The starting design is a nanobody (VHH) of 114 residues, set against an HTH cro/C1-type domain-containing protein from the Sinorhizobium/Ensifer group. Every complex described here is a computed model, and every binding outcome is a prediction drawn from those models, not a measurement.

Target sequence: MSRGSLKDNTAETDIRIGQRIRHFRQAQGLSQTDLASAVGVTFQQMQKYEKGTNRVSTSALILICKTLGITPNDVIGQFFEQEPASAASRLVEESAALKSTLAEIRRRIAA

Starting nanobody: QVQLQESGGGLVQAGGSLRLSCAASGSTSGIIRWGWYRQAPGKQREFVAISVDDFIQYAGSVKGRFTISRDNAKNTVYLQMNSLEPEDTAVYYCNVVQNRQGYWGQGTQVTVSA

Folding the sequences together gives this model.
């Protein structure tokens, strides 16, 4: 039968999602019990989320993100990194940011 | 860094009310989540309430009795605690998230006598 099941194809993704959740929880000085209680799951379920052995549903991710005061992009944005062909776009964005910063500095000096 | 100061704790009889305050000072820009946790002697710290933008969440044990609110102009969050029970006795801690980092107050004691 199929070798490319959804579970097999997303296993590494679930691990990386769990690692990001743990990163932000730890940065906020919260235990797994603290986060679990705020979300309304058991300590064991939260531990499995962070290890990636239990899949985090979209609704659960939304609640976790709200509880941690972060956005979904903080957790899943890593999977939407720019392709190498987008390097020019990144340089344009960086140039625009530098130009904006310089313009702000010049306005402050002229005042 | 942000600095947090809780106040409003004390001794109250069962059925009574208290209002806790947590004032943020210092570098306060970028605070996006306000929360209350509590810890009774010999127990793990437990969630009480959070406020993030329009999102508010309460622990089941306090829902309907406690109300979190905030005054952004004063950089202060409140916890109105009504119908207090002896099981609400704990040190109550304020917690905020600023720039994805968490900060905790030193806590205020709430004691509910029978």
């Amino acid at each position: 039968m199929s070798r490319g099941s959804l579970k097999d194809n997303t296993a590494e993704t679930d691990i990386r999602i769990g690692q990001r959740i743990r990163h932000f929880r730890q940065a906020q000085g919260l235990s797994q019990t603290d986060l679990a209680s705020a979300v309304g799951v058991t300590f064991q379920q939260m531990q499995k989320y962070e290890k990636g052995t239990n899949r985090v549903s979209t609704s659960a991710l939304i609640l976790i993100c709200k509880t941690l005061g972060i956005t979904p992009n903080d957790v899943i944005g890593q999977f939407f990194e720019q392709e190498p062909a987008s390097a020019a776009s990144r340089l344009v964005e960086e140039s625009a940011a530098l130009k904006s910063t310089l313009a702000e500095i010049r306005r402050r000096i002229a005042a | 860094q942000v600095q947090l100061q809780e106040s409003g704790g004390g001794l109250v009889q069962a059925g009574g009310s208290l209002r806790l305050s947590c004032a943020a000072s210092g570098s306060t820009s970028g605070i996006i989540r306000w929360g209350w946790y509590r810890q009774a002697p010999g127990k793990q710290r437990e969630f009480v309430a959070i406020s993030v933008d329009d999102f508010i969440q309460y622990a089941g044990s306090v829902k309907g009795r406690f109300t979190i609110s905030r005054d952004n102009a004063k950089n202060t969050v409140y916890l109105q605690m009504n119908s207090l029970e002896p099981e609400d006795t704990a040190v109550y801690y304020c917690n905020v998230v600023q720039n994805r980092q968490g900060y905790w107050g030193q806590g205020t004691q709430v004691t509910v006598s029978a």

Residues are numbered sequentially along each chain, not by an antibody scheme. The nanobody meets the target with its framework as well as its loops. In the framework, Tyr37 lies against target Leu30 and Asp34, and Phe47 against target Ser37 and Ala38. Arg45 forms a salt bridge with target Asp34 and hydrogen-bonds to the backbone of target Gly29, while Trp104 bonds to the backbone of target Gln28 and rests on Leu30.

CDR1 and CDR2 cover the end of a target helix and the loop beyond it, from Leu63 to Gly69. CDR3 reaches target Phe24, Ala27, Gln28 and Asp74. Each variant is compared with the working design, meaning the best one so far, which at first is this starting nanobody.

## Variant 1: I50L/F55L

Both substitutions are in CDR2, where Ile50 rests on target Thr67 and Phe55 on target Leu63 and Lys66. The pair is predicted to be about affinity-neutral, and the working design stays as it is.

Leu50 now lies against target Ala38, and Leu55 keeps only Leu63, while the binder's Val52 picks up Lys66. The hydrophobic contacts seem to be redistributed with little net change.

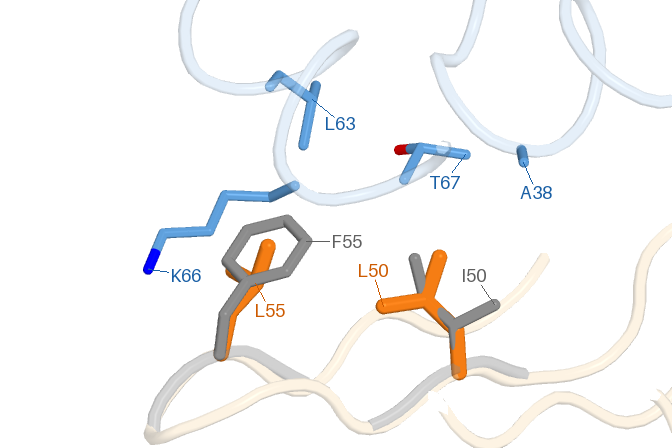
I50L/F55L near target Ala38, Leu63, Lys66 and Thr67, with the old binder laid onto the new pose; old side chains are gray, new ones orange and target residues blue. Here and below, any dashes link polar atoms that lie close in one sampled model; the discussion ignores those that don't recur across predictions.

## Variant 2: F55M/R100L

Methionine replaces Phe55 over target Leu63 and Lys66. Leucine replaces Arg100 of CDR3, which lies against target Phe24 and Asp74 and forms a salt bridge with the latter. This form of the binder is predicted to grip the target far less tightly, and it is dropped.

The model finds no reliable placement for it. Leucine cannot pair with an aspartate, which is a plausible cause, but the methionine may share the blame.

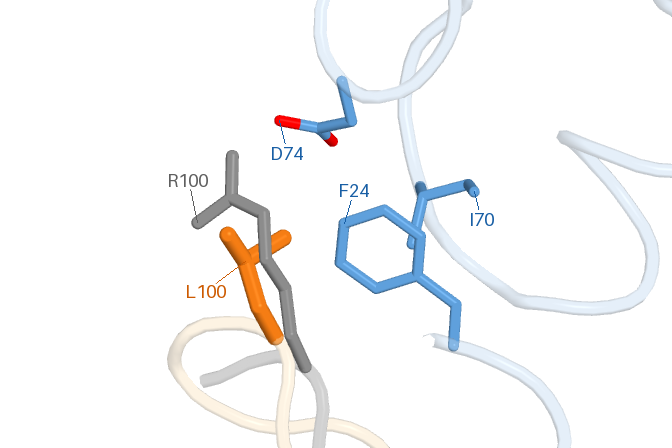
The R100L substitution beside target Phe24, Ile70 and Asp74.

## Variant 3: G102R

Gly102 in CDR3 makes a main-chain hydrogen bond with the backbone of target Ala27. With arginine here, the nanobody is expected to be a far weaker binder than the working design, so glycine stays.

No dependable pose emerges. Two backbones this close probably leave little room for a long side chain.

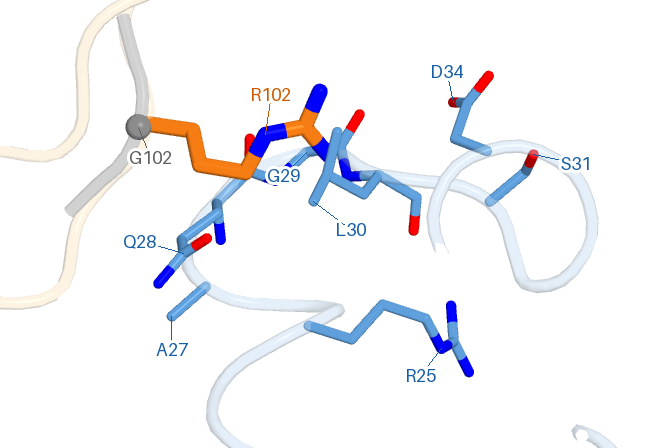
G102R laid onto the earlier design's pose, among target Arg25, Ala27 to Ser31 and Asp34.

## Variant 4: F55L/G102Y

Leucine again replaces Phe55 on target Leu63 and Lys66, while tyrosine replaces the glycine bonded to target Ala27. Predicted affinity is far lower than that of the working design, and neither substitution is kept.

The binder again has no convincing position on the target. Since Leu55 was tolerated alongside Leu50, suspicion falls on the ring at 102, although this pair does not isolate it.

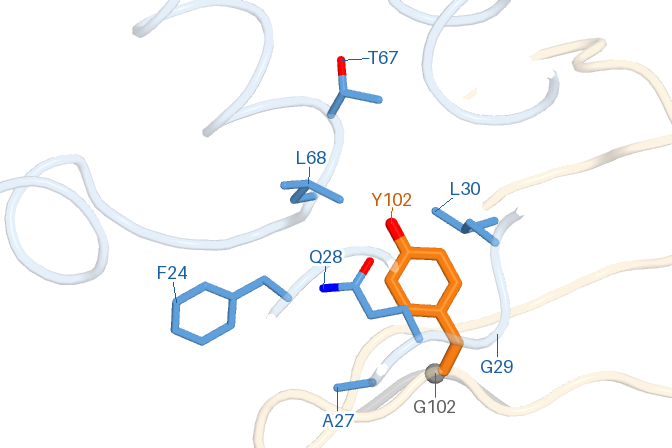
G102Y laid onto the earlier design's pose, with target Phe24, Ala27 to Leu30, Thr67 and Leu68.

## Variant 5: N99D/Q101V

In CDR3, Asn99 has no consistent contact with the target, and Gln101 only grazes target Ala27 and Gln28. The prediction classes the pair as essentially affinity-neutral, leaving the working design unchanged.

Asp99 likewise makes no lasting contact, and Val101 brushes the same residues. Both side chains appear too peripheral for an added charge or a lost amide to matter much.

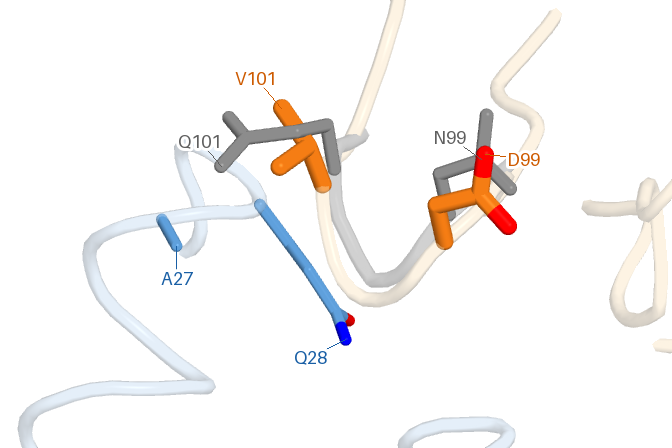
N99D/Q101V with target Ala27 and Gln28.

## Variant 6: G102S

Serine puts a small polar side chain on the glycine that bonds to the backbone of target Ala27. The G102S form holds the target less tightly in the prediction and is set aside.

Ser102 touches target Gln28, but the bond to Ala27 is gone. Even a short side chain may push the backbones apart, or disfavor a loop conformation that glycine adopts easily.

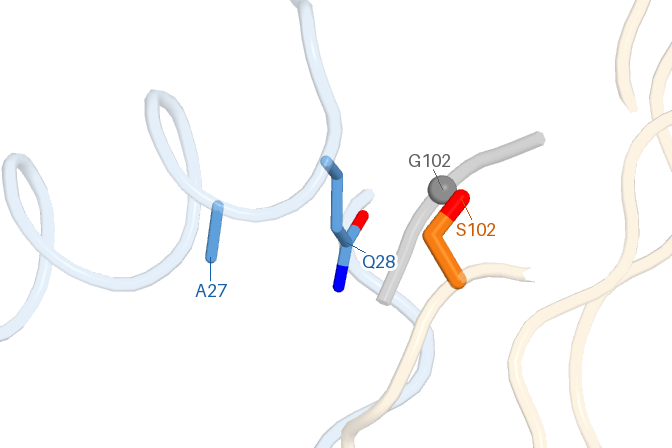
G102S beside target Ala27 and Gln28.

## Variant 7: G102E

Here glutamate replaces Gly102 at the backbone contact with target Ala27. Relative to the working design, this is computed to be a much weaker binder, and it is not carried forward.

Its placement on the target is uncertain. With positive and negative side chains both faring badly, the difficulty is more likely space or backbone geometry than charge.

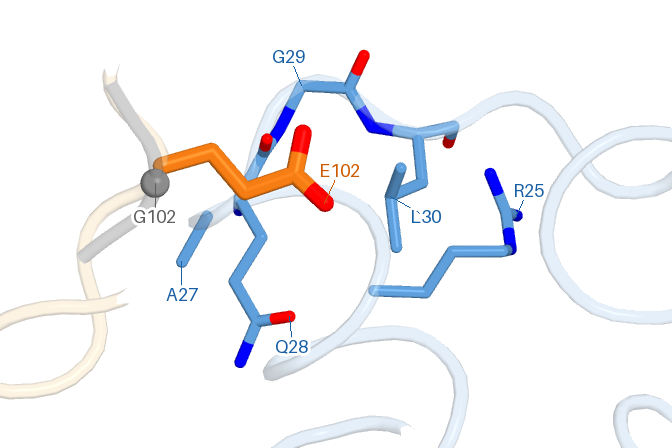
G102E laid onto the earlier design's pose, next to target Arg25 and Ala27 to Leu30.

## Variant 8: R100K

Lysine replaces Arg100, which lies on target Phe24 and pairs with target Asp74. Modeled affinity seems about the same as the working design's, and arginine is retained.

Lys100 reproduces both the packing and the salt bridge. A long aliphatic stem ending in a positive charge apparently suffices, with no special need for the guanidinium group.

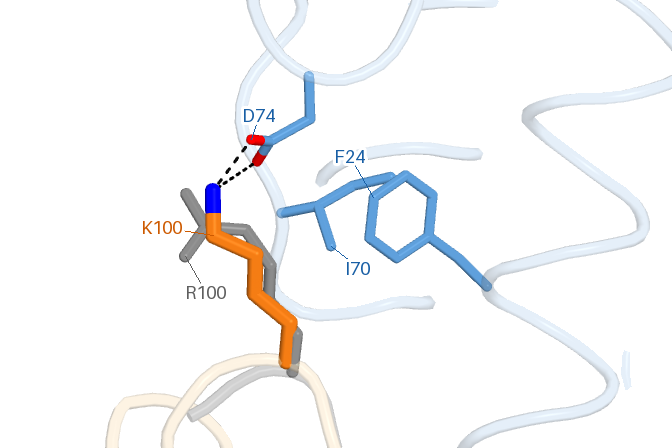
R100K with target Phe24, Ile70 and Asp74.

## Variant 9: R33Y/V52Y

Arg33 in CDR1 hydrogen-bonds to the backbone of target Thr67, and Val52 in CDR2 only just reaches target Lys66. Changing both to tyrosine is predicted to enhance affinity, and this becomes the working design.

Tyr33 keeps the bond to Thr67 and also lies against target Thr67, Leu68 and Gly69. Tyr52 covers target Lys66 and Gly69 and hydrogen-bonds to the backbone of Ile70. Elsewhere, the binder's Ile32 loses touch with Gly69, and its Gln101 gains a bond to the backbone of target Ala27.

Tyrosine plausibly suits this helix end because a glycine leaves the main chain exposed, so a ring can lie flat while a hydroxyl finds a backbone partner. This variant alone cannot divide the credit between the two.

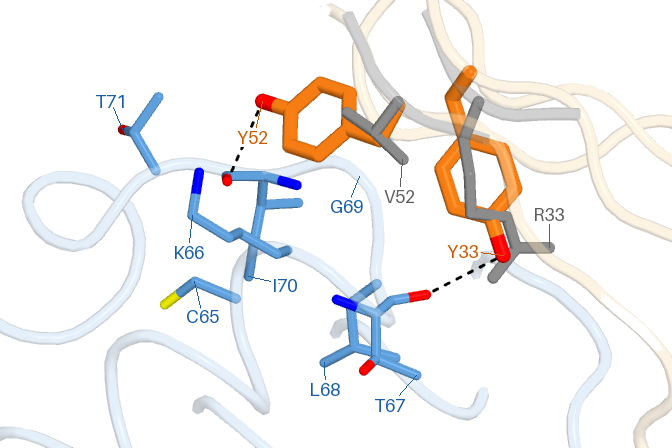
R33Y/V52Y along target Cys65 to Thr71.

## Variant 10: Q101V

Valine replaces Gln101, which now hydrogen-bonds to the backbone of target Ala27. This form is expected to grip about as tightly as the working design, which keeps its glutamine.

Val101 loses the bond and merely skims Ala27. A hydrogen bond at the edge of an interface competes with water, which may be why this one seems worth so little.

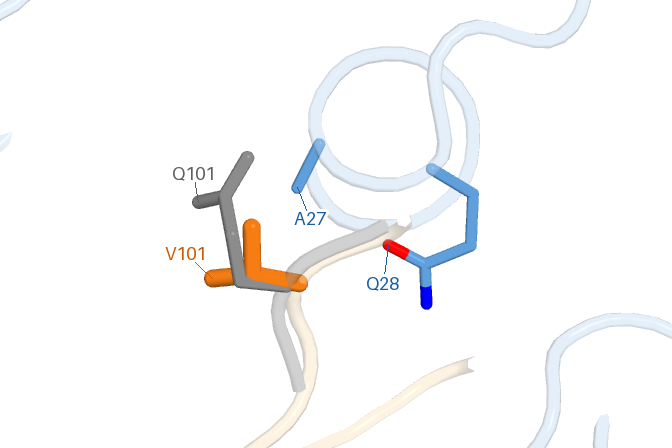
Q101V near target Ala27 and Gln28.

## Variant 11: G102A

Alanine adds only a methyl group to Gly102, the backbone partner of target Ala27. The variant is predicted to be a far weaker binder than the working design and is discarded.

Like serine, Ala102 touches target Gln28 and gives up the bond to Ala27, and the binder's Gln101 loses its bond to Ala27 too. Since every replacement tried has done worse, the position seems to require having no side chain at all.

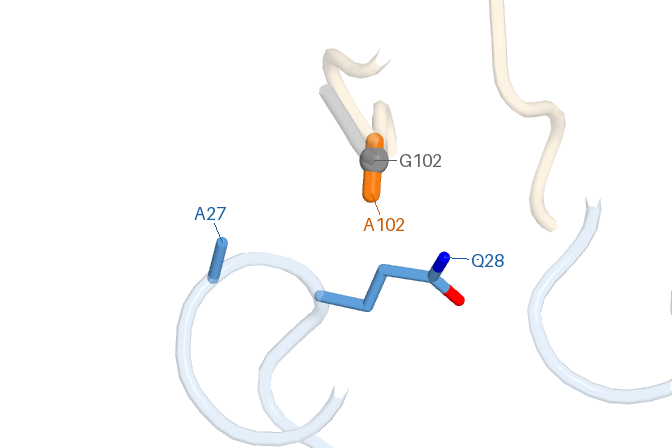
G102A with target Ala27 and Gln28, the old binder laid onto the new pose.

## Variant 12: Y52E/V97I

Glutamate replaces Tyr52, which covers target Lys66 and Gly69 and bonds to the Ile70 backbone. Isoleucine replaces Val97 of CDR3, which rests on target Gln28. Computed affinity falls far below that of the working design, so both are left behind.

The model cannot settle on a pose. Glutamate might in principle pair with Lys66, but it offers no ring to cover the loop. Crowding by Ile97 could also contribute, and the effects cannot be separated.

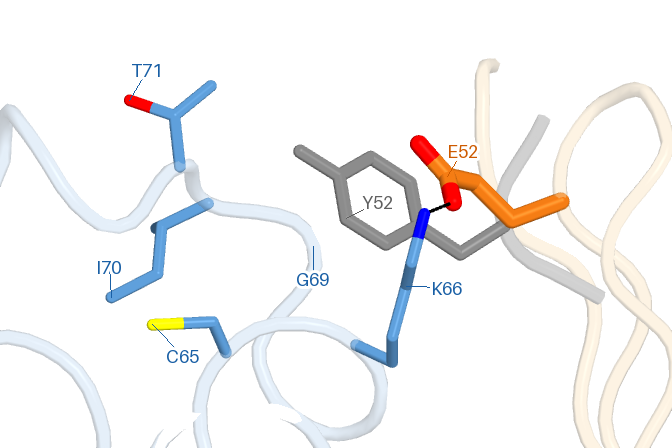
The Y52E substitution beside target Cys65, Lys66, Gly69, Ile70 and Thr71.

## Variant 13: R100S

Serine replaces Arg100, the residue that lies on target Phe24 and forms the salt bridge with Asp74. The substitution is predicted to reduce affinity, and arginine stays.

Ser100 still touches Phe24 but no longer reaches Asp74. Taken with the tolerance for lysine, this suggests that the position earns its keep by delivering a positive charge to the aspartate.

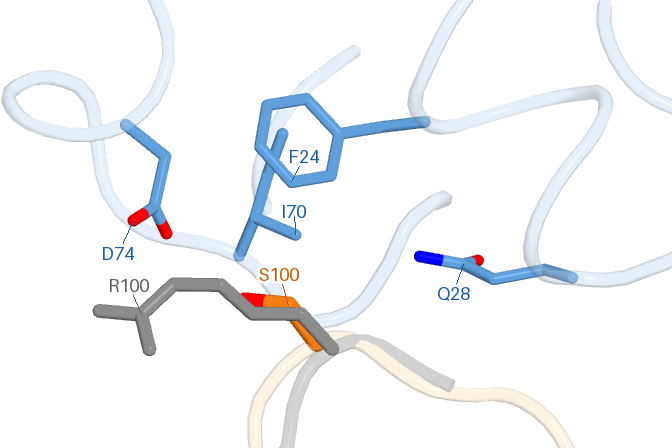
R100S with target Phe24, Gln28, Ile70 and Asp74.

## Variant 14: Y52L

Leucine alone replaces Tyr52 at its contacts with target Lys66, Gly69 and Ile70. The Y52L form grips far less tightly in the model and is not adopted.

Leu52 keeps Lys66 but loses both Gly69 and the bond to Ile70. Hydrophobic bulk is apparently not enough. The flat ring, the hydroxyl or both seem to be needed.

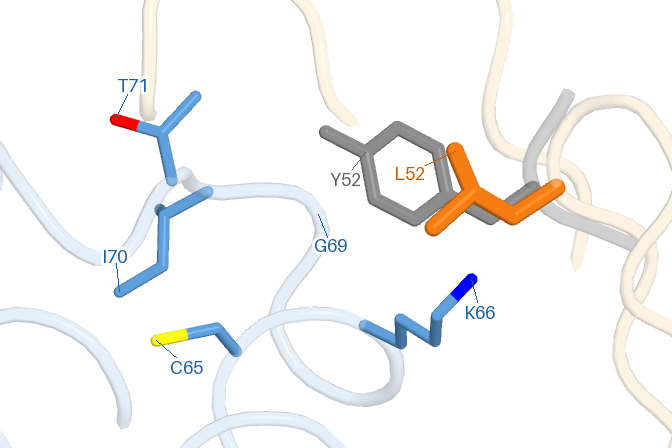
Y52L against target Cys65, Lys66, Gly69, Ile70 and Thr71.

## Variant 15: F55W

Tryptophan replaces Phe55, which sits on target Leu63 and Lys66. The result is predicted to be a stronger binder, and it takes over as the working design.

Trp55 has the same partners, while the binder's Val97 gains a contact with target Gly69. The broader ring may cover the leucine and the lysine's aliphatic stem more fully, or seat the binder a little differently. The contacts alone do not settle which.

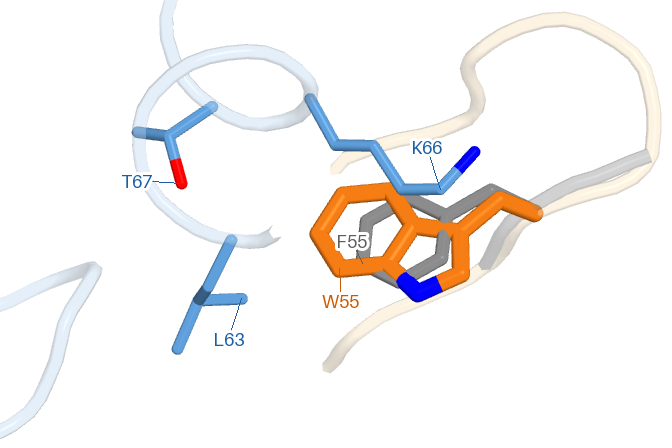
F55W with target Leu63, Lys66 and Thr67, the old binder laid onto the new pose.

## Variant 16: Y52V

This returns position 52 to its original valine, removing the tyrosine that spans target Lys66, Gly69 and Ile70. Predicted affinity is much lower than the working design's, so Tyr52 remains.

Val52 again makes only glancing contact with Lys66. The binder's Tyr33 and Trp55 do not make up the loss, which indicates that Tyr52 matters in its own right. What Tyr33 adds by itself is still unknown.

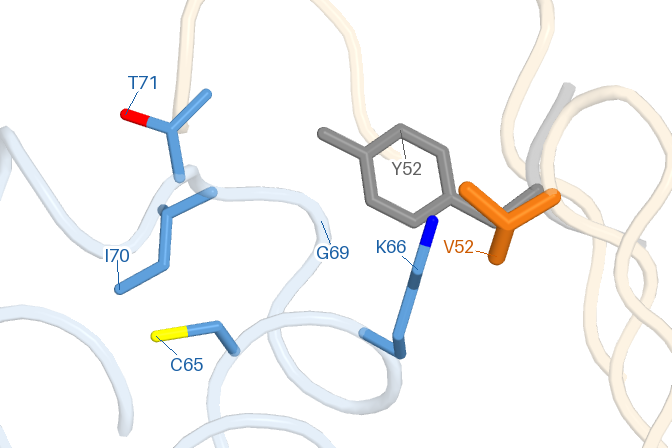
Y52V near target Cys65, Lys66, Gly69, Ile70 and Thr71.

## Variant 17: Q57N

Gln57 in CDR2 makes only marginal contact with target Leu63. Shortening it to asparagine is predicted to be affinity-enhancing, and the substitution joins the working design.

Asn57 hydrogen-bonds to the backbone of target Ala38. The shorter side chain probably places its amide better and has less flexibility to lose on binding.

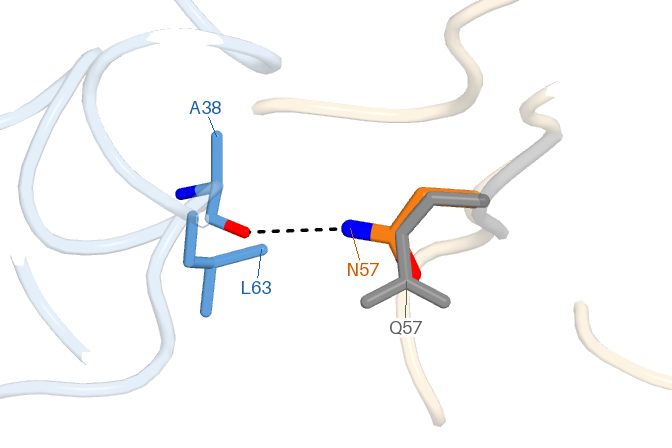
Q57N with target Ala38 and Leu63.

## What the target wants

The best design overall carries R33Y/V52Y/F55W/Q57N. It is predicted to bind far better than the starting nanobody, and its interface is modeled with confidence.

Final nanobody: QVQLQESGGGLVQAGGSLRLSCAASGSTSGIIYWGWYRQAPGKQREFVAISYDDWINYAGSVKGRFTISRDNAKNTVYLQMNSLEPEDTAVYYCNVVQNRQGYWGQGTQVTVSA

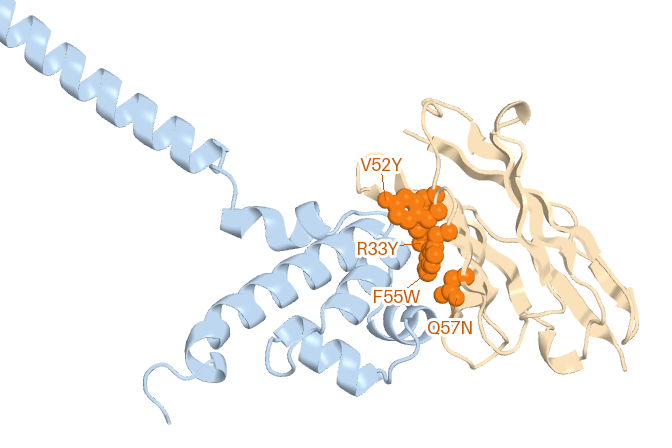
The whole final complex, with the target pale blue, the binder pale orange and the side chains that differ from the start as orange spheres.

The predictions favor aromatic cover for the target's Leu63 to Ile70 stretch. Binder position 52 wants a tyrosine, lying over Lys66 and Gly69 and bonding to the Ile70 backbone. Tryptophan is preferred to phenylalanine at 55, and Tyr33 fits against Thr67, though it is never tested alone. Nearby, asparagine at 57 is favored over glutamine, apparently for its bond to the target's Ala38 backbone.

In CDR3, the models favor a long positive side chain at 100, arginine or lysine, facing target Asp74, and glycine at 102 against the backbone of Ala27. Positions 99 and 101 tolerate the changes tried. The framework residues Tyr37, Arg45, Phe47 and Trp104 hold the target's Gln28 to Ala38 region in both the starting and final designs, but they are never varied, so their preferences are unknown.

The things to avoid, on these predictions, are a side chain at binder position 102, an aliphatic residue in place of Tyr52, and a residue at 100 that gives up the salt bridge.